Side chains at the interface of a minibinder and an archaeal PAC2 family protein

The target is a PAC2 family protein from Archaea: MWQKLEVHHAGALKKPALLVSLSTSIPQYRALYSQARELASYMMKKMKFVPLASLYSSALSPEVAVREDGTVSLVVNQFHLHRGKRDIVLFGGDSSPLDDQYEFSDAVLTYARRLGVGEVYSIGARWTEAPLSPDQTPAVLGFATDLVGVNELKSHGVELIKDEPAPFFASMVVGLAKGYAMRGYKVSVNHGEPLPHPRSVARMLEVLSKMVGFEIDLDELQAPRGPSPMKPPDEGSIYH

The starting design is a minibinder of 68 residues: MTEEEQLELVERITSEFRKNPKSDDPEVKVFEATQLLREAGFKASSEEDGILVKAGEKYVTIYAPDLQ

The two are predicted to dock like this:
Amino acid sequence: MWQKLEVHHAGALKKPALLVSLSTSIPQYRALYSQARELASYMMKKMKFVPLASLYSSALSPEVAVREDGTVSLVVNQFHLHRGKRDIVLFGGDSSPLDDQYEFSDAVLTYARRLGVGEVYSIGARWTEAPLSPDQTPAVLGFATDLVGVNELKSHGVELIKDEPAPFFASMVVGLAKGYAMRGYKVSVNHGEPLPHPRSVARMLEVLSKMVGFEIDLDELQAPRGPSPMKPPDEGSIYH
Amino acid sequence: MTEEEQLELVERITSEFRKNPKSDDPEVKVFEATQLLREAGFKASSEEDGILVKAGEKYVTIYAPDLQ
Repeated sequence: MWQKLEVHHAGALKKPALLVSLSTSIPQYRALYSQARELASYMMKKMKFVPLASLYSSALSPEVAVREDGTVSLVVNQFHLHRGKRDIVLFGGDSSPLDDQYEFSDAVLTYARRLGVGEVYSIGARWTEAPLSPDQTPAVLGFATDLVGVNELKSHGVELIKDEPAPFFASMVVGLAKGYAMRGYKVSVNHGEPLPHPRSVARMLEVLSKMVGFEIDLDELQAPRGPSPMKPPDEGSIYH
Repeated sequence: MTEEEQLELVERITSEFRKNPKSDDPEVKVFEATQLLREAGFKASSEEDGILVKAGEKYVTIYAPDLQ
């Protein structure tokens, strides 16, 4: 297992929470649209974040990105910091591990623990129903590491995912959080289309902002717009 | 339909999807395969990394790379 954590910023954090919002990167076929990417991108646009750390891992796709100018970079996921009443550590990027998820999660949670993080919120999306009607609010579903966390989810209108497996990295990092003395939450928006939808992003941020304790302007996501909330950017650019 | 027959049908639907996907986008592929499984009567949910399908009393995970 090869992993490197490059720390870009030092300093004490104030009651930090970790938000995990990785998009999936499948070898050869980069995802064009991602709910996790769109949520992280919107937060970065509306709230001030600074680079905190970069995580490189052999659990991620074994490839380099060759840029238009011939320069290269490794696949990387990044921690960004927002300072506020409560500090927020946003872990984003275009690559979730398919292999070595335990070891990758250990690197993430060990670093988060060192920062003083006590709560982890992992972002997901589910495609379980027909497209939303114009007046329909997207459902939010989730689970937590303990009953206190379950009650927090319920008090914010989150429906519980019950009595089924929860595969993939976004669920694994929550399942492991308890071993690092953290309360973990999985928070998933449920909608019937593969593309990110402004109402889904807005609903997720409405729930997260109240649970975590931050403010964010959602008006741009809730205004009437055309059929697509955004076109995909060039690869790897959203999470800088 | 028996649990074994349900598992075989899930595998057949997945195999046929790989031959004729409608999109090159991996996320859209996951969504489309999920809809085919639901149309066949399975309880299925999905996210970017893949599909969770209930076949009888068992759950089957189909990873997004396996839809290539």

The site is mostly loops, together with a target strand carrying A125, R126 and W127. The target's loops supply T24 to I26, A31, Y33, S34, L98, T128, E129, E164, P165, P167, F168, P194 and L195, among others. The binder faces them with its second helix, three strands and adjoining loops.

Each variant makes one swap in the binder and is compared with the baseline, meaning the best design so far. All structures and effects on binding described here come from computation, not from experiment.

Q: Is predicted binding better after Y to D at position 59, or not?

A: Not. It's worse, and Y59 stays. From the binder's third strand, the tyrosine rests against target E164 and P165. With aspartate, no reliable binding arrangement emerges. A plausible reason is that the swap removes a ring lying on proline and brings a negative charge toward glutamate.

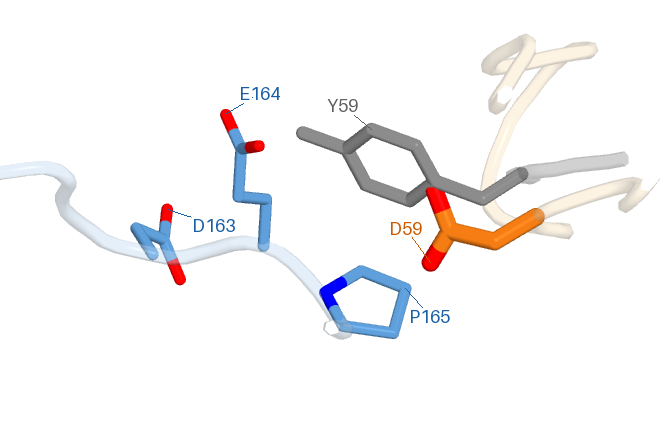
Y to D at position 59 near target D163, E164 and P165, with the old side chain gray, the new one orange and target residues blue. The close-ups each come from a single predicted structure, whose polar contacts are dashed; a bond that most other predictions lack is treated as absent in the text.

Q: Does D to M at position 49 leave predicted binding unchanged?

A: Yes, essentially, so the baseline keeps D49. This loop aspartate touches target F168, while methionine also reaches target T24, S96 and L98. Binder E48 picks up target T24 too. Touching more of the target does not necessarily make a better design.

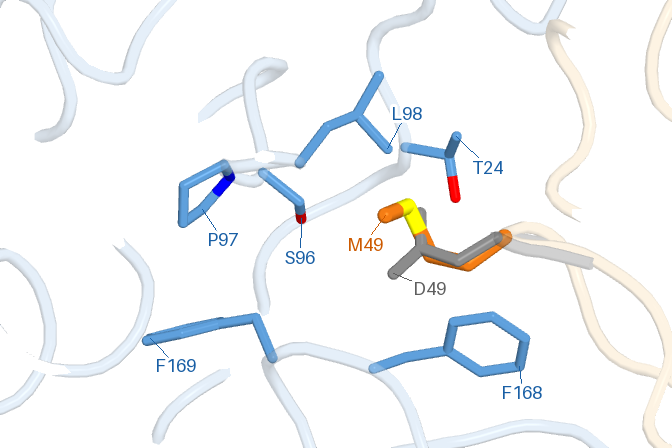
D to M at position 49, with target T24, S96, L98 and F168.

Q: Is L to R at position 52 a swap we'd regret ordering?

A: Probably; predicted binding gets far worse, and L52 stays. The leucine, on the second strand, lies against target P165, whereas the arginine variant cannot be placed with confidence. A proline ring offers a nonpolar surface, which likely suits leucine better than a long, charged side chain.

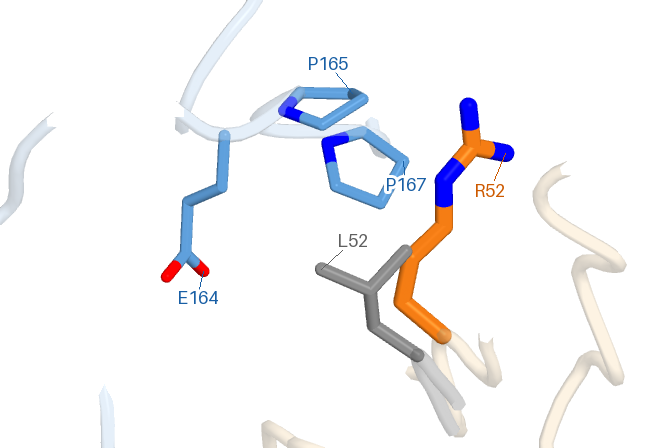
L to R at position 52, with target E164, P165 and P167.

Q: True or false: P to V at position 26 would outperform the baseline in modelled binding?

A: False, the two roughly tie, and binder P26 remains. Near the start of the second helix, proline leans on target I26 and Y29. Valine only grazes target T24 and I26, which suggests that the proline's closer packing contributes little.

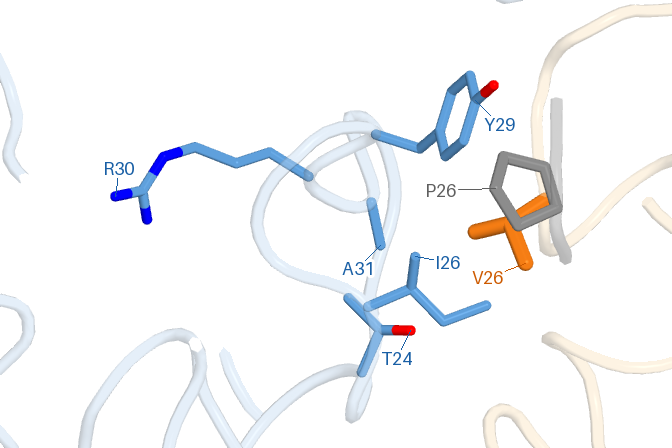
P to V at position 26, with target T24, I26 and Y29.

Q: Can you tell me if T to W at position 61 compromises binding?

A: Yes, it is predicted to, so T61 is kept. This third-strand threonine sits against target P167 and F168. The tryptophan variant has no dependable bound structure to inspect, but its double ring may be too large for the space threonine occupies.

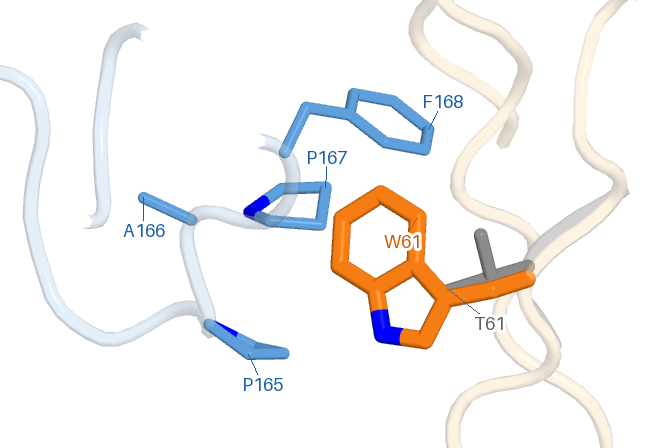
T to W at position 61, with target P165, P167 and F168.

Q: Is computed binding better after E to D at position 27, or not?

A: Not better; about the same, and E27 stays. On the second helix, glutamate hydrogen-bonds to the backbone of target S34. The shorter aspartate gives up that bond and touches target Y29 instead. Either the bond is worth little or the new contact makes up for it.

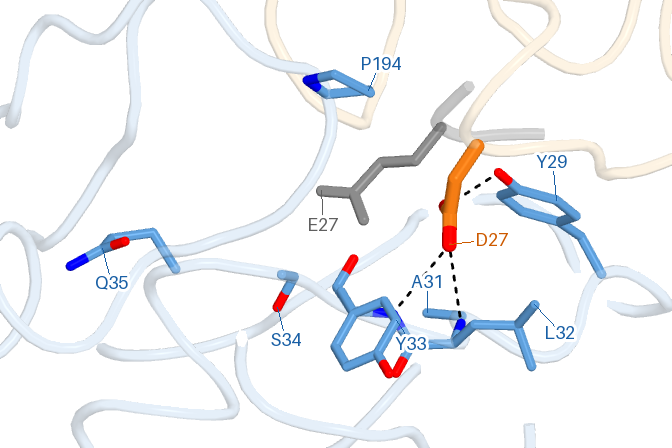
E to D at position 27, with target Y29 and S34.

Q: Does R to K at position 38 leave modelled binding where it is?

A: Yes, near enough, and the baseline holds. Arginine, on the second helix, donates a hydrogen bond to the backbone of target W127, and lysine donates one to the backbone of neighboring T128. One flexible, positive side chain appears to stand in for the other.

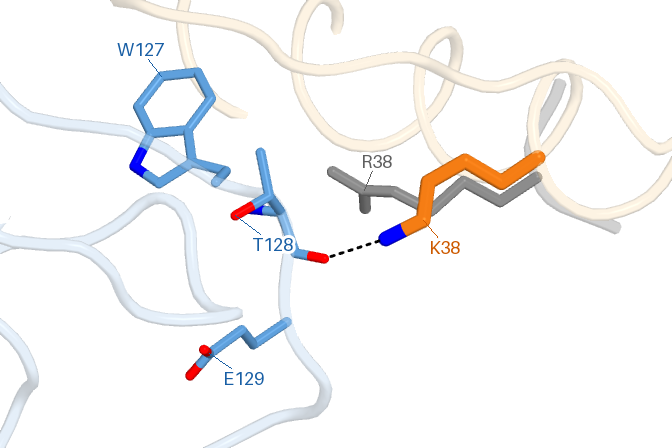
R to K at position 38, with target W127, T128 and E129.

Q: Would we regret ordering S to G at position 46?

A: No, predicted binding improves greatly, and this variant becomes the baseline. Both residues join the binder's first strand to target W127 by a backbone-to-backbone hydrogen bond. The differences lie nearby: binder E48 leaves target S34, settles against target G124 and A125, and bonds to the A125 backbone. Binder S45 loses its hydrogen bond to target R126. Having no side chain, glycine may let the two strands fit together more comfortably.

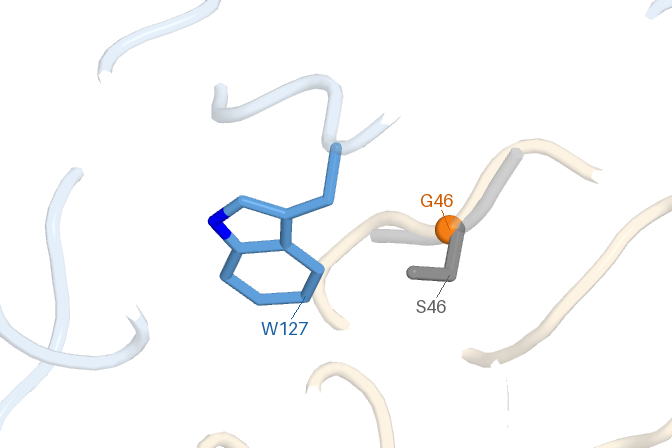
S to G at position 46, with target W127.

Q: True or false: E to V at position 47 would beat this baseline in predicted binding?

A: False, it falls far behind, and E47 stays. Either residue on the first strand touches target F168, but with valine the binder shifts. Binder V28, F31 and R38 lose target P194, G192 and T128 respectively, while binder E27, S45 and E48 gain contacts. Glutamate may help set the binder's orientation, though its local packing doesn't show how.

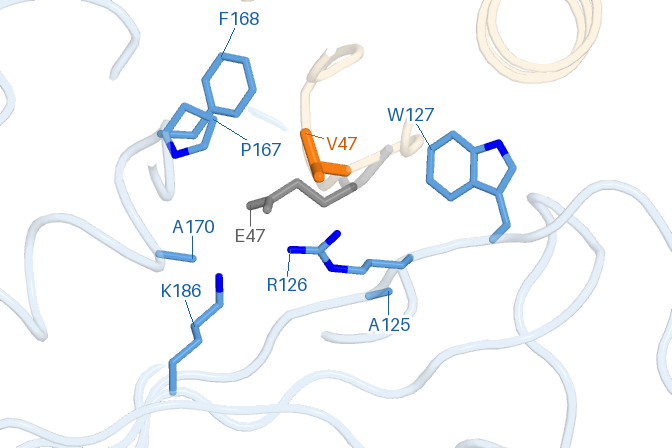
E to V at position 47, with target R126, F168 and K186.

Q: Does L to K at position 52 compromise computed binding?

A: Yes, severely, so L52 is retained. In this baseline, leucine covers target P165 and P167. Lysine touches both, bonds to the P165 backbone and forms a salt bridge with target E164, but brings its positive charge close to target R126. Binder D25 also loses target L32. Since arginine fares badly here too, the position seems to favor a nonpolar side chain over a positive one.

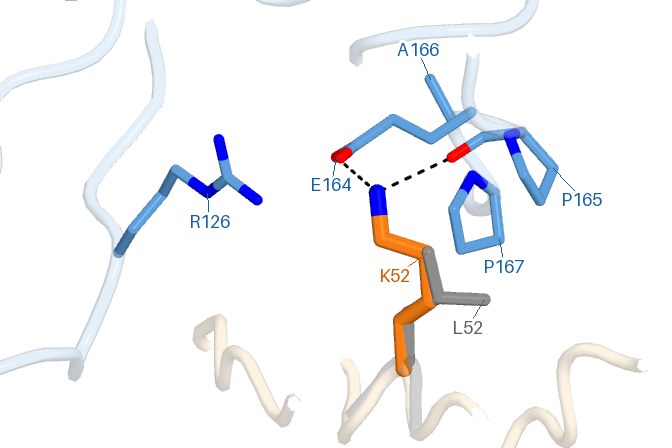
L to K at position 52, with target R126, E164, P165 and P167.

Q: Is modelled binding better after R to W at position 38, or not?

A: Better, yes, and W38 joins G46 in the baseline. Arginine here touches target T128 and E129 and bonds to the T128 backbone. Tryptophan drops that bond but spans target W127, T128 and E129. Binder S45 regains its bond to target R126, while binder D25 parts from target L32. The broad ring might help, as might removing the charge.

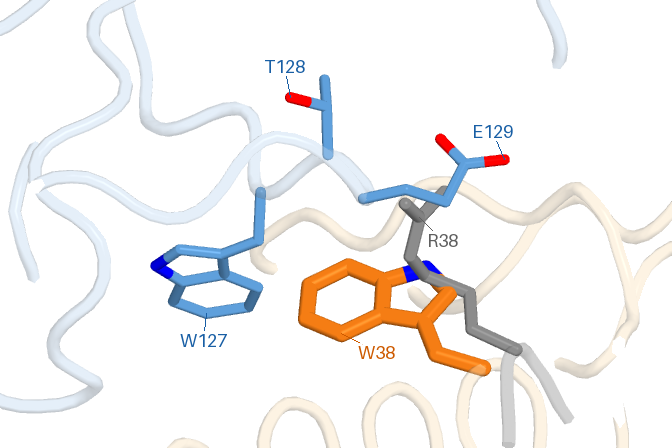
R to W at position 38, with target W127, T128 and E129.

Q: Does W to S at position 38 leave predicted binding unchanged?

A: Yes, more or less, and W38 stays. Serine trades the ring's packing on target W127, T128 and E129 for a hydrogen bond to the T128 backbone, and binder S45 lets go of target R126. That so small a residue keeps pace argues against bulk as the sole explanation for tryptophan's advantage over arginine.

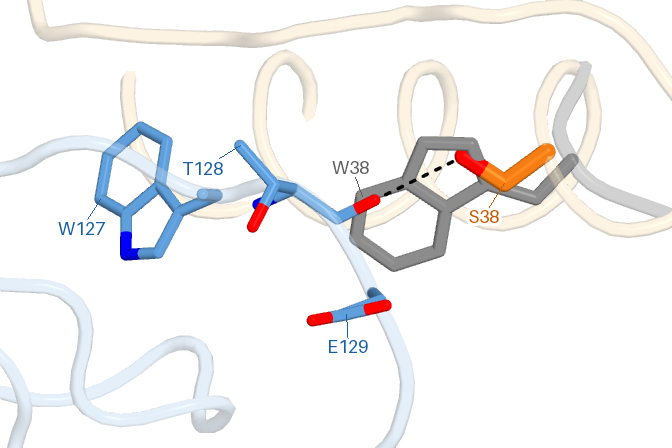
W to S at position 38, with target W127, T128 and E129.

Q: Is E to I at position 27 an order we'd regret?

A: No, it improves predicted binding, and I27 enters the baseline. Glutamate by now merely rests against target S34. Isoleucine keeps that contact and adds target T24, A31 and W127. Binder E48 gains target S34 and a bond to the Q35 backbone but loses G124, and binder F31 loses target G192 and E193. A branched hydrocarbon probably suits the nearby methyl groups and aromatic ring better than either acidic residue does.

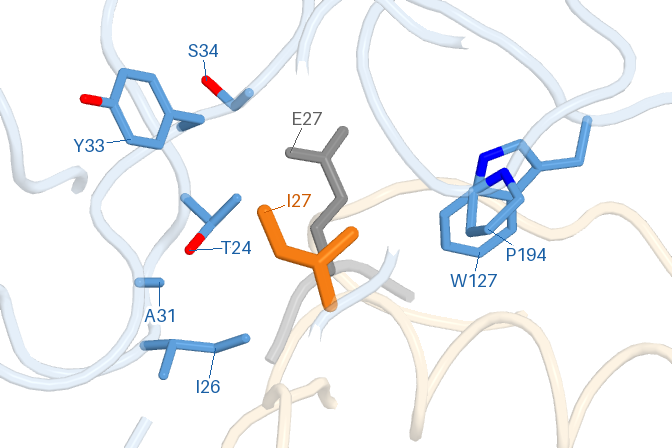
E to I at position 27, with target T24, A31, S34 and W127.

Q: True or false: V to Y at position 28 would outdo the baseline in computed binding?

A: False, they come out about level, and V28 remains. From the second helix, valine meets target P194, and tyrosine extends to L195 as well. There seems to be room for a ring here, but no clear reward for it.

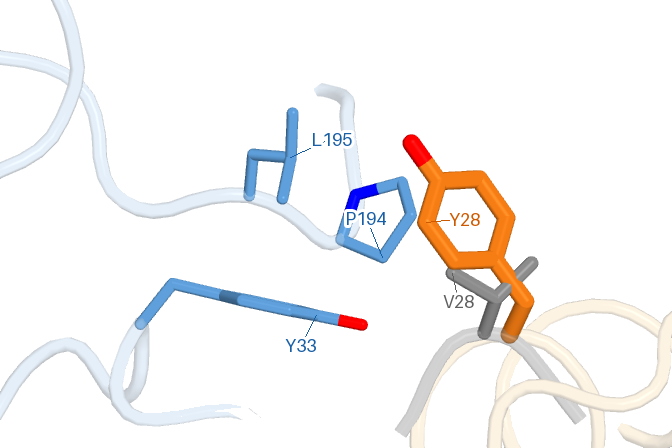
V to Y at position 28, with target Y33, P194 and L195.

Q: Can you tell me if G to L at position 46 compromises binding?

A: Yes, the predicted loss is large, and G46 stays. Leucine preserves the backbone bond to target W127 and adds side-chain contact with it, but binder I27 and V30 both lose that tryptophan. Target R126 exchanges its hydrogen bond with binder S45 for a salt bridge with binder E47. Taken with the serine result, this suggests that a side chain here disturbs the fit around target W127.

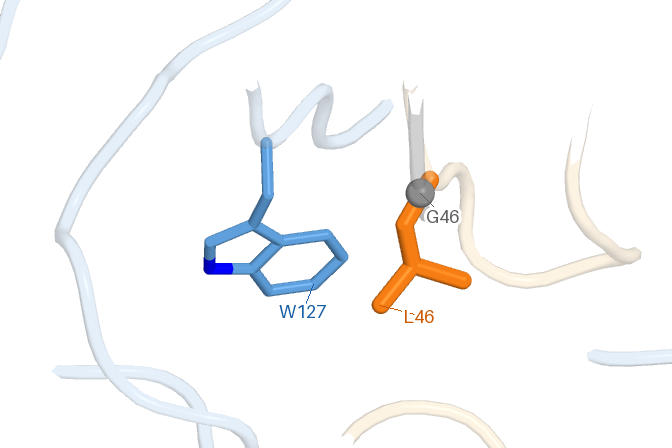
G to L at position 46, with target W127.

Q: Is predicted binding better after W to I at position 38, or not?

A: Not better; much the same, so W38 is kept. Isoleucine holds target T128 but not W127 or E129. Binder F31 recovers target G192 and E193, binder E48 bonds to the backbone of target A125, and binder S45 loses target R126. Tryptophan, serine and isoleucine all lack the positive charge of arginine and lysine. That may be what matters, though the contacts don't establish it.

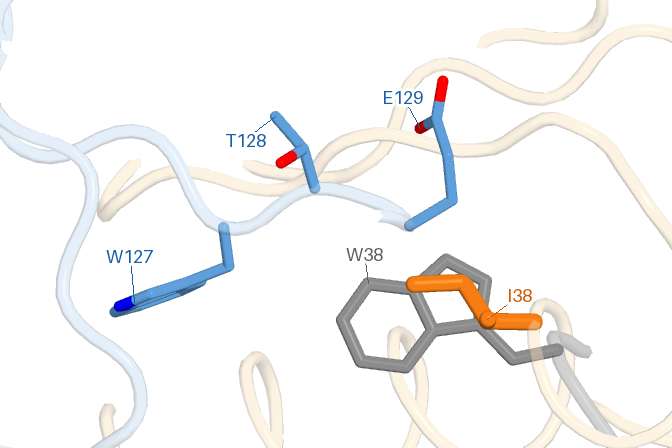
W to I at position 38, with target W127, T128 and E129.

Q: Does S to P at position 45 leave modelled binding unchanged?

A: No, it drops sharply, and S45 stays. This first-strand serine hydrogen-bonds to target R126, while the proline variant finds no convincing placement. Other variants lose that bond without harm, so the likelier cause is the backbone. Proline restricts its angles and lacks an amide hydrogen, right beside the pairing of binder G46 with target W127.

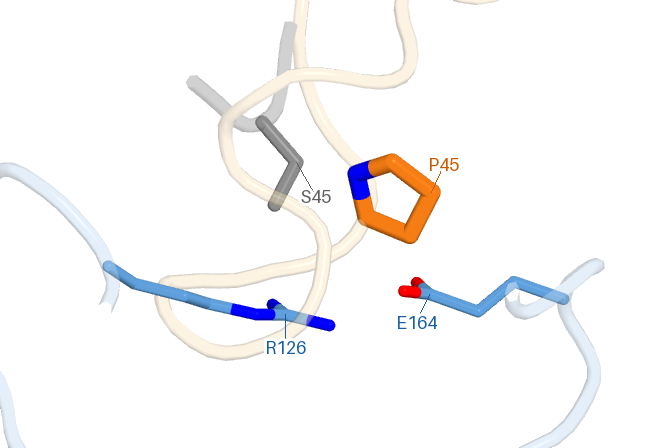
S to P at position 45, overlaid on the baseline's pose, with target R126 and E164.

Q: Would we regret ordering F to L at position 31?

A: Probably; expected binding gets worse, and F31 stays. Both residues reach from the second helix to target W127 and P194. The variant even gains contacts elsewhere, including a salt bridge between binder E47 and target K186, so the contacts alone don't explain the loss. Perhaps a flat aromatic ring fits against tryptophan and proline more snugly.

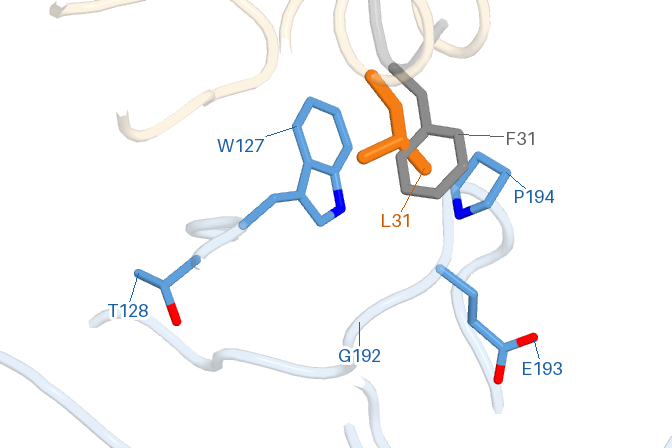
F to L at position 31, with target W127, G192, E193 and P194.

The best design overall carries S to G at position 46, R to W at position 38 and E to I at position 27. Its predicted binding is far better than the starting design's, and its interface is modelled with confidence.

Its sequence is: MTEEEQLELVERITSEFRKNPKSDDPIVKVFEATQLLWEAGFKASGEEDGILVKAGEKYVTIYAPDLQ

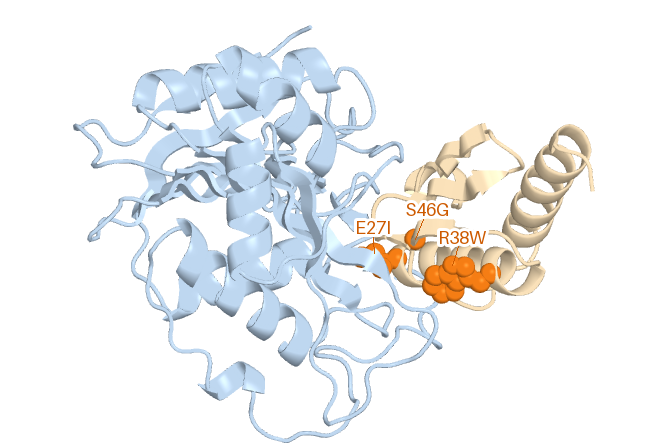
The whole final complex, with the target pale blue, the binder pale orange and the side chains that differ from the start as orange spheres.

What, then, does this target want? The predictions favor a binder strand paired with the backbone of target W127, with glycine at position 46 and glutamate retained at 47. Around that tryptophan they favor nonpolar helix residues: isoleucine at 27, and phenylalanine at 31, which also reaches target P194. Along the target loop from E164 to F168, they favor leucine at binder position 52, tyrosine at 59 and a compact threonine at 61. Uncharged residues of quite different sizes serve at 38, and positions 26, 28 and 49 tolerate the alternatives tried.

The predictions argue against a side chain at 46, proline at 45, valine at 47, positive charge at 52, aspartate at 59, tryptophan at 61 and leucine at 31. They do not reward extra contacts for their own sake, and appear to favor a close backbone fit with well-matched packing on either side.